# Editing a nanobody against a glutaredoxin domain

Our target is a glutaredoxin domain-containing protein from Bacillaceae, and the sequence may represent just one domain of it. Our binder is a nanobody. Every structure and outcome we discuss comes from computational prediction, and none from measurement.

Here is the target: MKKNYGVTVFTMPHCPACINLKKWLIKENITFTEKDIIKDLKAQKEFEDLSLKYTPTIFIENGEETHKFIGAPIKELEKILLSESSSK

Here is the starting nanobody: QVQLQESGGGLVQPGGSLRLSCAASGSINSNQYVGWYRQAPGKQREPVAISFDESANYYAEPVKGRFTISRDNAQNKVYLQMNSLKPEDTAVYYCWLFDRRTMKFSWGQGTQVTVSS

In silico complex, binder last:
Amino acid sequence: MKKNYGVTVFTMPHCPACINLKKWLIKENITFTEKDIIKDLKAQKEFEDLSLKYTPTIFIENGEETHKFIGAPIKELEKILLSESSSK
Amino acid sequence: QVQLQESGGGLVQPGGSLRLSCAASGSINSNQYVGWYRQAPGKQREPVAISFDESANYYAEPVKGRFTISRDNAQNKVYLQMNSLKPEDTAVYYCWLFDRRTMKFSWGQGTQVTVSS
């Protein structure tokens, strides 16, 4: 059902794709850290330091691998976050 | 890159008022969030007031009811009306702009506001 990943989402206010992504994450009971680039100055600096150009931007990591997604690509997120990890 | 220039800071007694102004070198319209952050001595820079559009604003809790942000899109200016000033409002105030088209942030140089008797 779920994988042991850390999920981080860079967001901003008045961002429909951010709203849709968060709704999906909550619906699927996926724990995530939200980094609002407008209200959280540390998130804003991190966004700039990483040269990110889009919200939402999603990082999924397990300590060895980091996956980055732009926008709300639900089907691709399902493959990583909801797939069976031990099948292979 | 939008350039931002603040003005209107200074020394004021507690209970007084100041109006900060910020002139932007580019357009301020529905594509830009604009606002003010401040940094008090020994503290991290924090948001004070942000205008998302002509009707939607954010205010930090300590300034609600005392500070008012406004835009003049025709002149590409942003204002912060600060009333009932307290010593804890002493800080460098920075104009700030976020351009939603480019996803880039712009900062002013800052203007000092000092509230002291």
């Amino acid at each position: 059902m779920k994988k042991n990943y850390g999920v981080t989402v860079f967001t901003m206010p008045h961002c429909p794709a951010c709203i849709n992504l968060k709704k999906w994450l909550i619906k699927e009971n996926i724990t995530f850290t939200e980094k609002d680039i407008i209200k959280d100055l540390k998130a804003q600096k991190e966004f700039e330091d990483l040269s990110l150009k889009y919200t939402p931007t999603i990082f999924i990591e397990n300590g060895e691998e980091t996956h980055k997604f732009i926008g709300a690509p639900i089907k691709e997120l399902e493959k990583i976050l909801l797939s069976e990890s031990s099948s292979k | 890159q939008v350039q931002l220039q603040e003005s209107g800071g200074g020394l004021v007694q507690p209970g007084g008022s100041l109006r900060l102004s910020c002139a932007a070198s580019g357009s301020i319209n529905s594509n830009q969030y604009v606002g003010w952050y401040r940094q008090a001595p020994g503290k991290q820079r924090e948001p004070v007031a942000i205008s998302f559009d002509e009707s939607a604003n954010y205010y930090a809790e300590p300034v609600k009811g005392r500070f008012t942000i406004s835009r003049d899109n025709a002149q590409n200016k942003v204002y912060l009306q600060m009333n009932s000033l307290k010593p804890e409002d002493t800080a460098v105030y920075y104009c700030w702009l976020f351009d939603r088209r480019t996803m880039k942030f712009s900062w002013g140089q800052g203007t000092q506001v000092t509230v002291s008797s």

We number residues sequentially along each chain, without an antibody numbering scheme. The target's site combines loop residues Met12, Pro13, His14, Ile37, Ile38, Lys39, Lys53, Tyr54 and Thr55 with helical residues Leu41, Gln44, Phe47 and Glu48.

At the start, the binder's CDR1 and CDR2 face the target's Pro13, His14 and Lys39. Its CDR3 stretches from the target's Met12 and Ile38 across to Lys53, while its framework covers the target's Leu41. Each candidate is made from the best design so far and compared with it.

## Glu54Ala

We begin with Glu54Ala in the binder's CDR2, and predicted binding is essentially unchanged. Neither glutamate nor alanine keeps a lasting contact with the target, so this charge seems to matter little. We stay with the starting design.

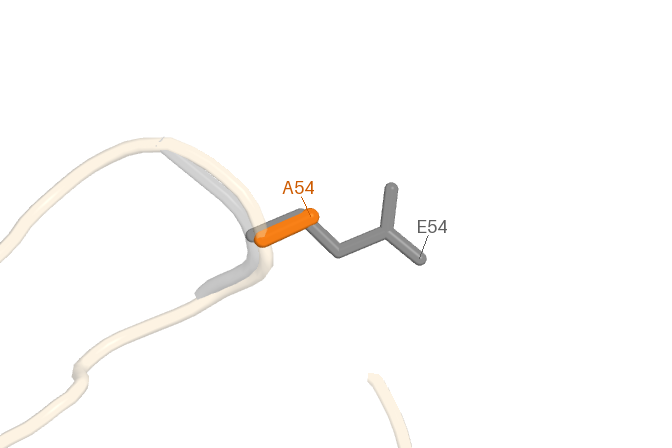
Glu54Ala is shown with the old binder laid onto the new pose, the old side chain gray and the new one orange, and no target residue (blue in other close-ups) near enough to draw. In every panel, a dashed line is a polar contact in that particular model; a bond that most other predictions lack is treated as absent in the text.

## Tyr33Trp

With Tyr33Trp in CDR1, the nanobody is predicted to bind more tightly. The tyrosine forms a hydrogen bond to the backbone of the target's Pro13. Tryptophan gives that up and lies against the target's Met12, Pro13, His14 and Ile38. Its broader ring probably covers this largely nonpolar patch well enough to repay the lost bond. We carry Trp33 forward.

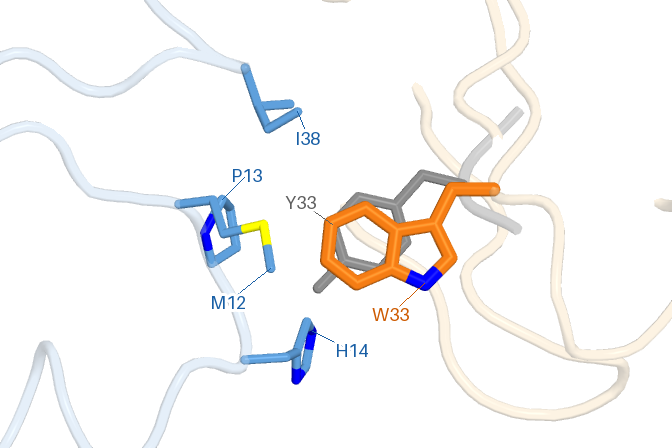
Tyr33Trp is shown with the target's Met12, Pro13, His14 and Ile38.

## Tyr58Phe and Phe105Val

Next we combine Tyr58Phe in CDR2 with Phe105Val in CDR3, and the modelled interface deteriorates. At position 58, either ring rests against the target's Lys39. At 105, phenylalanine spans the target's Ile37, Ile38, Gln44 and Glu48, whereas the small valine only grazes Gln44. That lost coverage is the likelier cause, although a paired change cannot prove it. We keep neither edit.

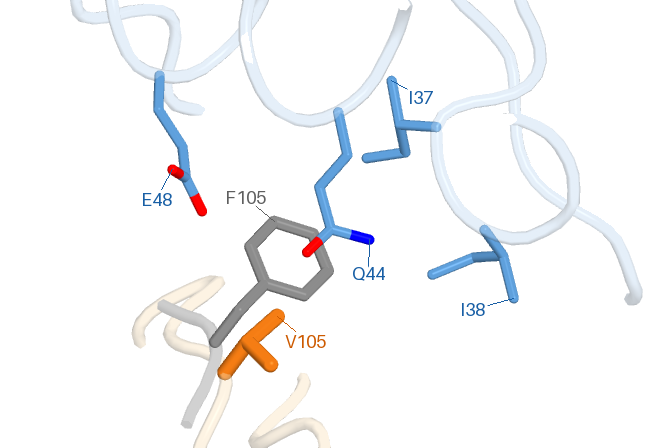
Phe105Val is shown with the target's Ile37, Ile38, Gln44 and Glu48.

## Met103Trp and Phe105Gln

The CDR3 pair Met103Trp and Phe105Gln is computed to be strongly unfavorable. Beforehand, the binder's flexible Met103 fits against the target's Met12, Phe47 and Lys53. Afterwards, the nanobody has no reliable placement, so we cannot interpret new contacts. Added bulk at 103, a polar replacement for the ring at 105, or both may be responsible. We discard the pair.

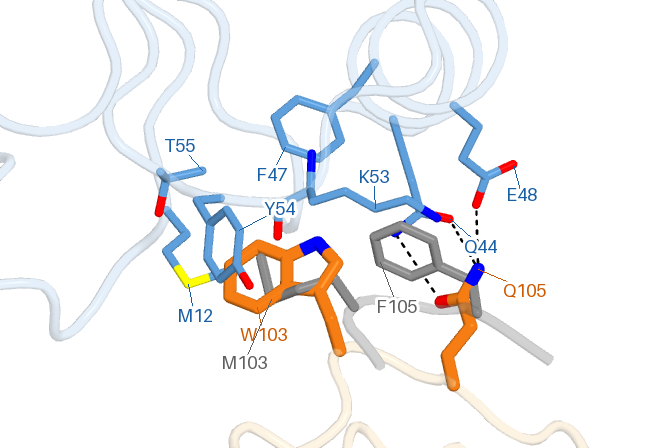
Met103Trp and Phe105Gln are shown with target residues including Met12, Gln44, Phe47, Glu48 and Lys53.

## Ile50Phe and Phe105Leu

Ile50Phe in CDR2, together with Phe105Leu, is predicted to bind far more weakly. The binder's Ile50 originally just brushes the target's Ile38, which Phe105 also contacts. Both replacements are hydrophobic, yet the candidate's position on the target becomes uncertain. Shape may matter as well as greasiness, but we cannot separate the edits, and both are dropped.

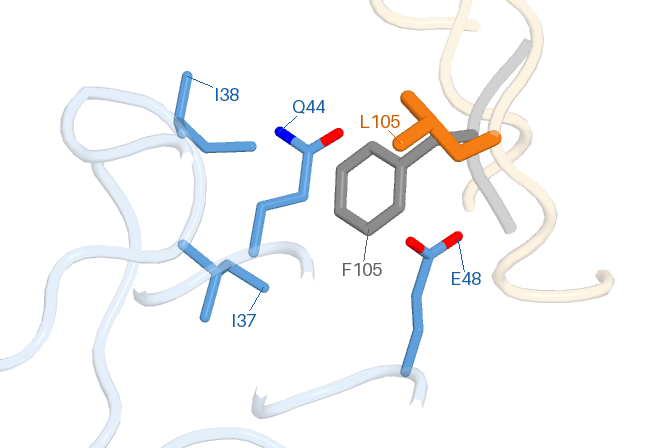
Phe105Leu is shown with the variant laid onto the earlier design's pose, beside the target's Ile37, Ile38, Gln44 and Glu48.

## Phe105Tyr

Now we try Phe105Tyr alone, and it is computed to be unfavorable. Tyrosine keeps the contacts with the target's Gln44 and Glu48 and makes a hydrogen bond to the backbone of Ile37, but loses the nonpolar contacts with Ile37 and Ile38. A hydroxyl must shed water to enter an interface, and here its bond apparently does not compensate. Phe105 stays.

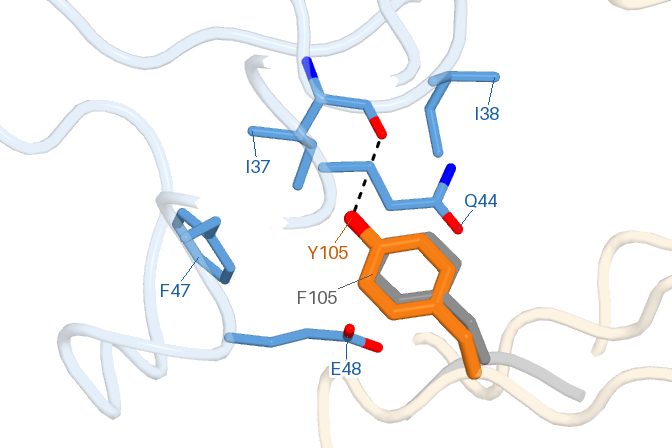
Phe105Tyr is shown with the target's Ile37, Ile38, Gln44, Phe47 and Glu48.

## Phe52Glu

When we make Phe52Glu in CDR2, the modelled interface deteriorates. Phenylalanine sits against the target's Pro13 and His14. Glutamate still touches His14 and hydrogen-bonds to it, but leaves Pro13. Elsewhere, the binder's Trp33 loses the target's His14, and its Phe105 loses the target's Ile38. The cost may therefore be spread across the interface. We retain Phe52.

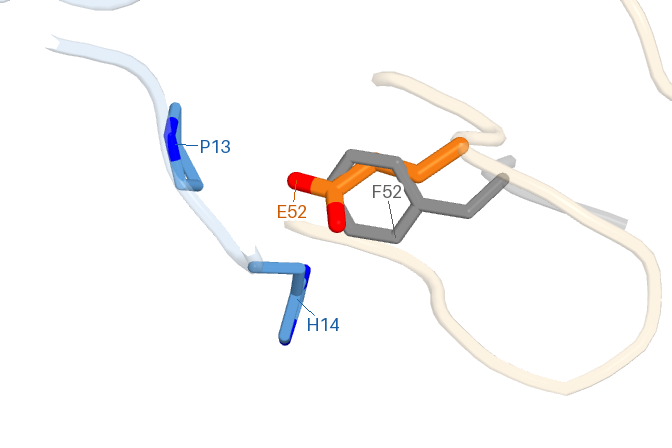
Phe52Glu is shown with the target's Pro13 and His14.

## Trp33Asp

The Trp33Asp candidate is predicted to bind more weakly. The short, charged aspartate keeps none of tryptophan's contacts with the target's Met12, Pro13, His14 and Ile38, and the binder's Phe105 also comes away from Ile38. This supports the idea that the patch wants a broad ring, so Trp33 remains.

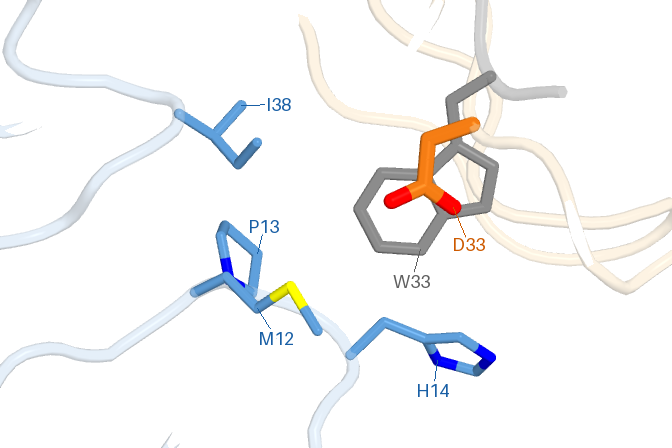
Trp33Asp is shown with the target's Met12, Pro13, His14 and Ile38.

## Phe52Asp

Phe52Asp leaves predicted binding about where it was. Aspartate has no persistent contact in place of the ring's hold on the target's Pro13 and His14, and the nanobody shifts. Its Trp33 trades the target's Pro13, His14 and Ile38 for Ile37. Its framework Tyr37 gains a hydrogen bond to the target's Gln44, and its Pro47 meets the target's Ile38. These gains may offset the losses, which cautions us against calling a ring at 52 essential. We do not adopt the edit.

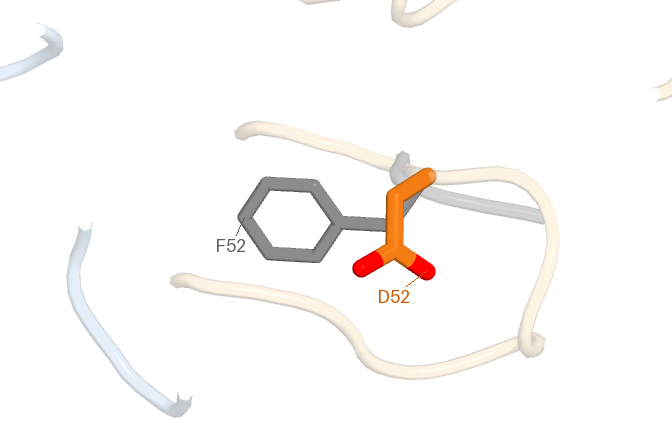
Phe52Asp is shown with the old binder laid onto the new pose and no target residue close enough to draw.

## Phe52Trp and Phe105Trp

With both Phe52Trp and Phe105Trp, the modelled interface holds roughly steady. Trp52 keeps the target's Pro13 and His14, reaches Ile38 and hydrogen-bonds to His14. Trp105 keeps phenylalanine's partners and adds the target's Phe47. The larger rings seem tolerated together, but the contacts do not explain why no gain follows. Both phenylalanines stay.

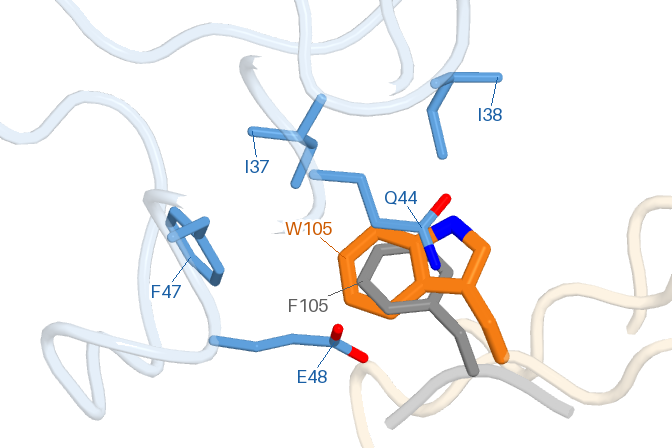
Phe105Trp is shown with the target's Ile37, Ile38, Gln44, Phe47 and Glu48.

## Phe105Asp

On its own, Phe105Asp is computed to be unfavorable. The ring's broad contact gives way to a hydrogen bond with the target's Gln44. The nanobody moves, and its Met103 loses the target's Lys53. Lost nonpolar coverage is a plausible cause, perhaps compounded by placing an acid near the target's Glu48. We keep Phe105.

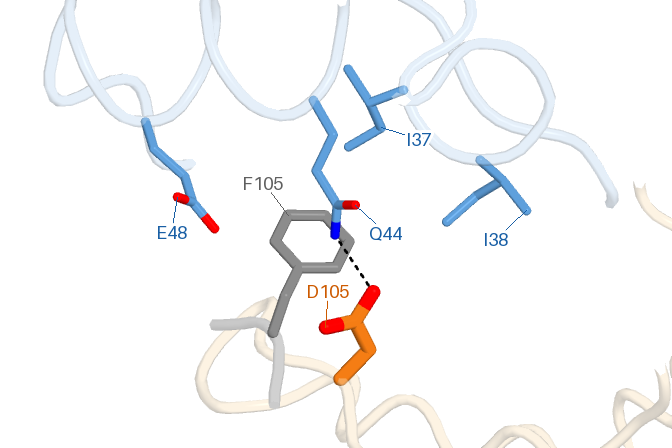
Phe105Asp is shown with the target's Ile37, Ile38, Gln44 and Glu48.

## Phe52Tyr and Tyr58Phe

For Phe52Tyr with Tyr58Phe, the modelled interface improves. In effect, a hydroxyl moves from one CDR2 ring to the other. Position 52 still lies against the target's Pro13 and His14, and position 58 against Lys39. These unchanged contacts do not explain the gain, and we cannot credit either edit alone. Both join Trp33 in the best design so far.

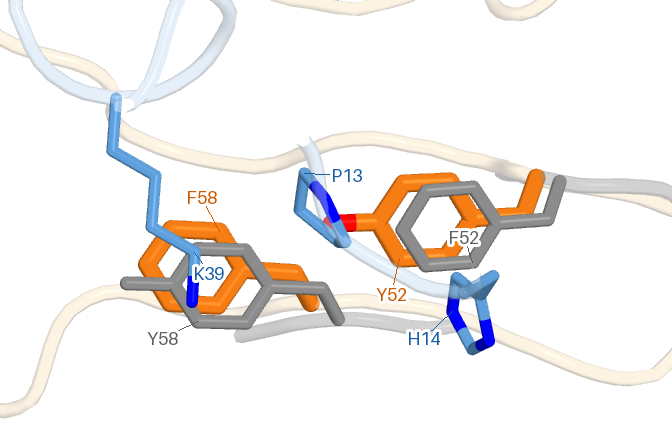
Phe52Tyr and Tyr58Phe are shown with the target's Pro13, His14 and Lys39.

## Tyr52Leu and Phe58Pro

After Tyr52Leu and Phe58Pro, the nanobody is predicted to bind much more weakly. Leu52 has no stable contact, and Pro58 meets the target's His14 instead of Lys39. The binder shifts, taking its Trp33 off the target's Pro13, His14 and Ile38. New contacts from the binder's Arg45, Ile50 and Phe98 evidently do not compensate. Losing both rings may matter, as may proline's constraint on the backbone. We set the pair aside.

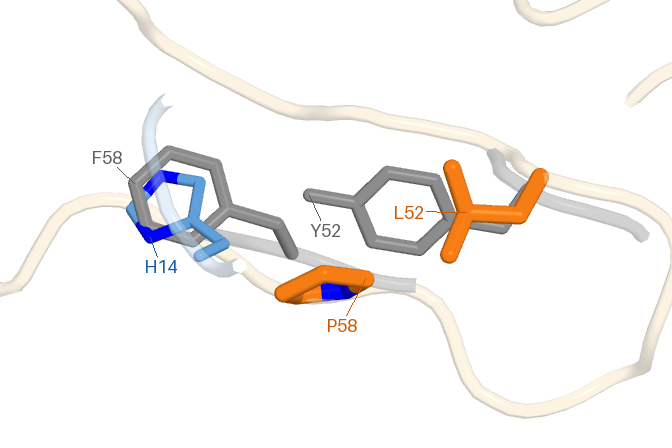
Tyr52Leu and Phe58Pro are shown near the target's His14, with the old binder laid onto the new pose.

## Tyr52Ser and Phe98Leu

Pairing Tyr52Ser with Phe98Leu in CDR3 makes the modelled interface deteriorate sharply. Before the edits, Tyr52 covers the target's Pro13 and His14, and Phe98 covers its Met12 and Ile38. Afterwards, no dependable arrangement emerges. Shrinking both side chains may remove too much support around this patch, though their shares are unknown. Neither edit is kept.

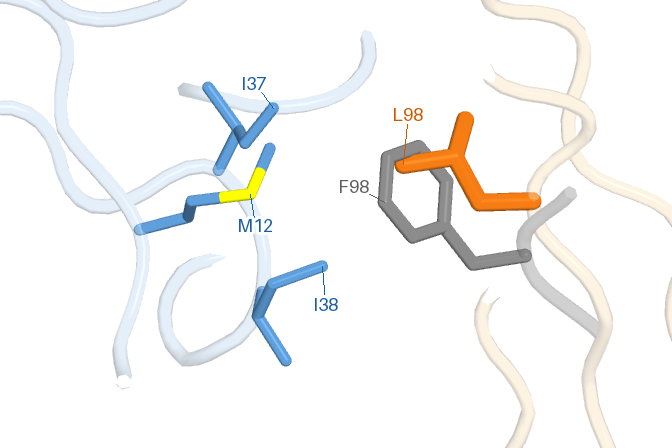
Phe98Leu is shown with the target's Met12, Ile37 and Ile38.

## Phe105Gln

Made alone, Phe105Gln is computed to be highly unfavorable. Glutamine touches the target's Gln44 but gives up Ile37, Ile38 and Glu48. Since glutamine is neutral, this suggests that losing the nonpolar ring is costly even without charge repulsion. The contacts do not explain why the drop is larger than with aspartate. Phe105 stays.

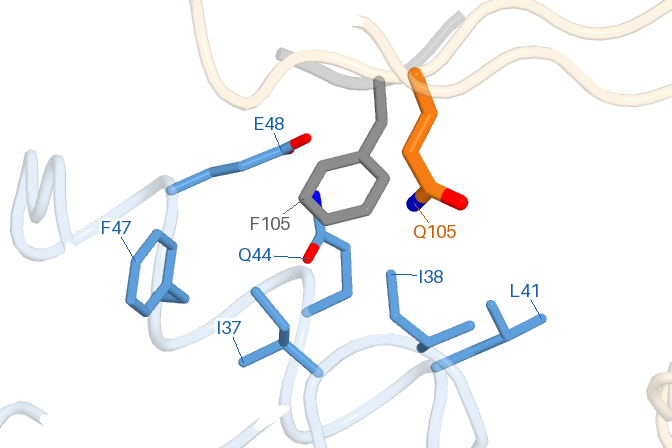
Phe105Gln is shown with target residues including Ile37, Ile38, Gln44 and Glu48.

## Ala56Arg

With Ala56Arg in CDR2, the candidate is predicted to bind more tightly. Ala56 touches the target's His14 in the starting design but has no consistent contact in the best design so far. Arginine lies along His14 and hydrogen-bonds to it. Its length probably lets it add a polar contact without displacing the nearby rings. We keep Arg56.

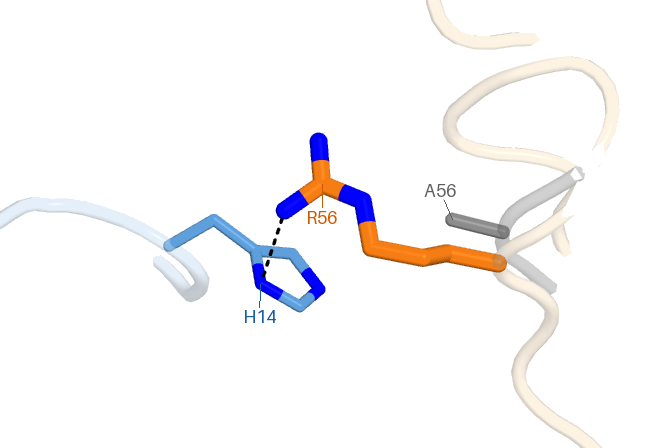
Ala56Arg is shown with the target's His14.

## The resulting design

The best design overall carries Tyr33Trp, Phe52Tyr, Ala56Arg and Tyr58Phe. It is predicted to bind far more tightly than the start, though confidence in its modelled interface is only moderate.

Here is its sequence: QVQLQESGGGLVQPGGSLRLSCAASGSINSNQWVGWYRQAPGKQREPVAISYDESRNFYAEPVKGRFTISRDNAQNKVYLQMNSLKPEDTAVYYCWLFDRRTMKFSWGQGTQVTVSS

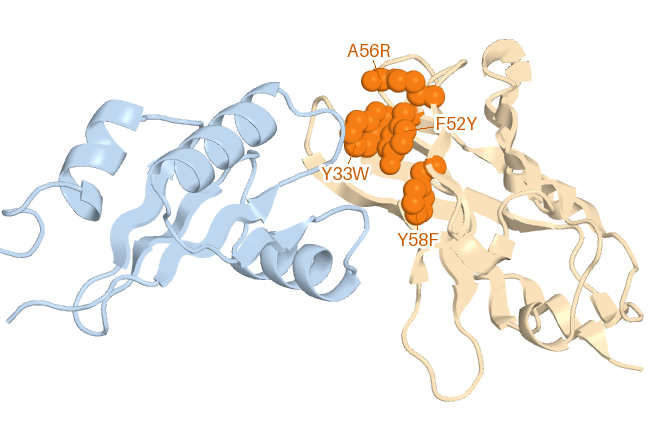
The whole final complex is shown with the target pale blue, the binder pale orange and the side chains that differ from the start as orange spheres.

## What this target wants

The predictions favor broad aromatic coverage of the target's nonpolar loop residues. On the binder, that means tryptophan at 33, against the target's Met12, Pro13, His14 and Ile38, and phenylalanine at 105, against its Ile37, Ile38, Gln44 and Glu48. In CDR2, they favor Tyr52 and Phe58 as a pair, with the long, hydrogen-bonding Arg56 reaching the target's His14.

The binder's Trp96, Phe98 and Met103 supply further nonpolar contact, while its Tyr37, Arg45 and Trp107 surround the target's Leu41. None of these is tested alone, so their individual importance is uncertain.

The predictions argue against aspartate at 33, glutamate at 52, and tyrosine, aspartate or glutamine at 105. They also discourage removing the ring at 52 together with the one at 58 or 98. On this target, a new hydrogen bond looks most useful when it leaves the existing nonpolar contacts in place.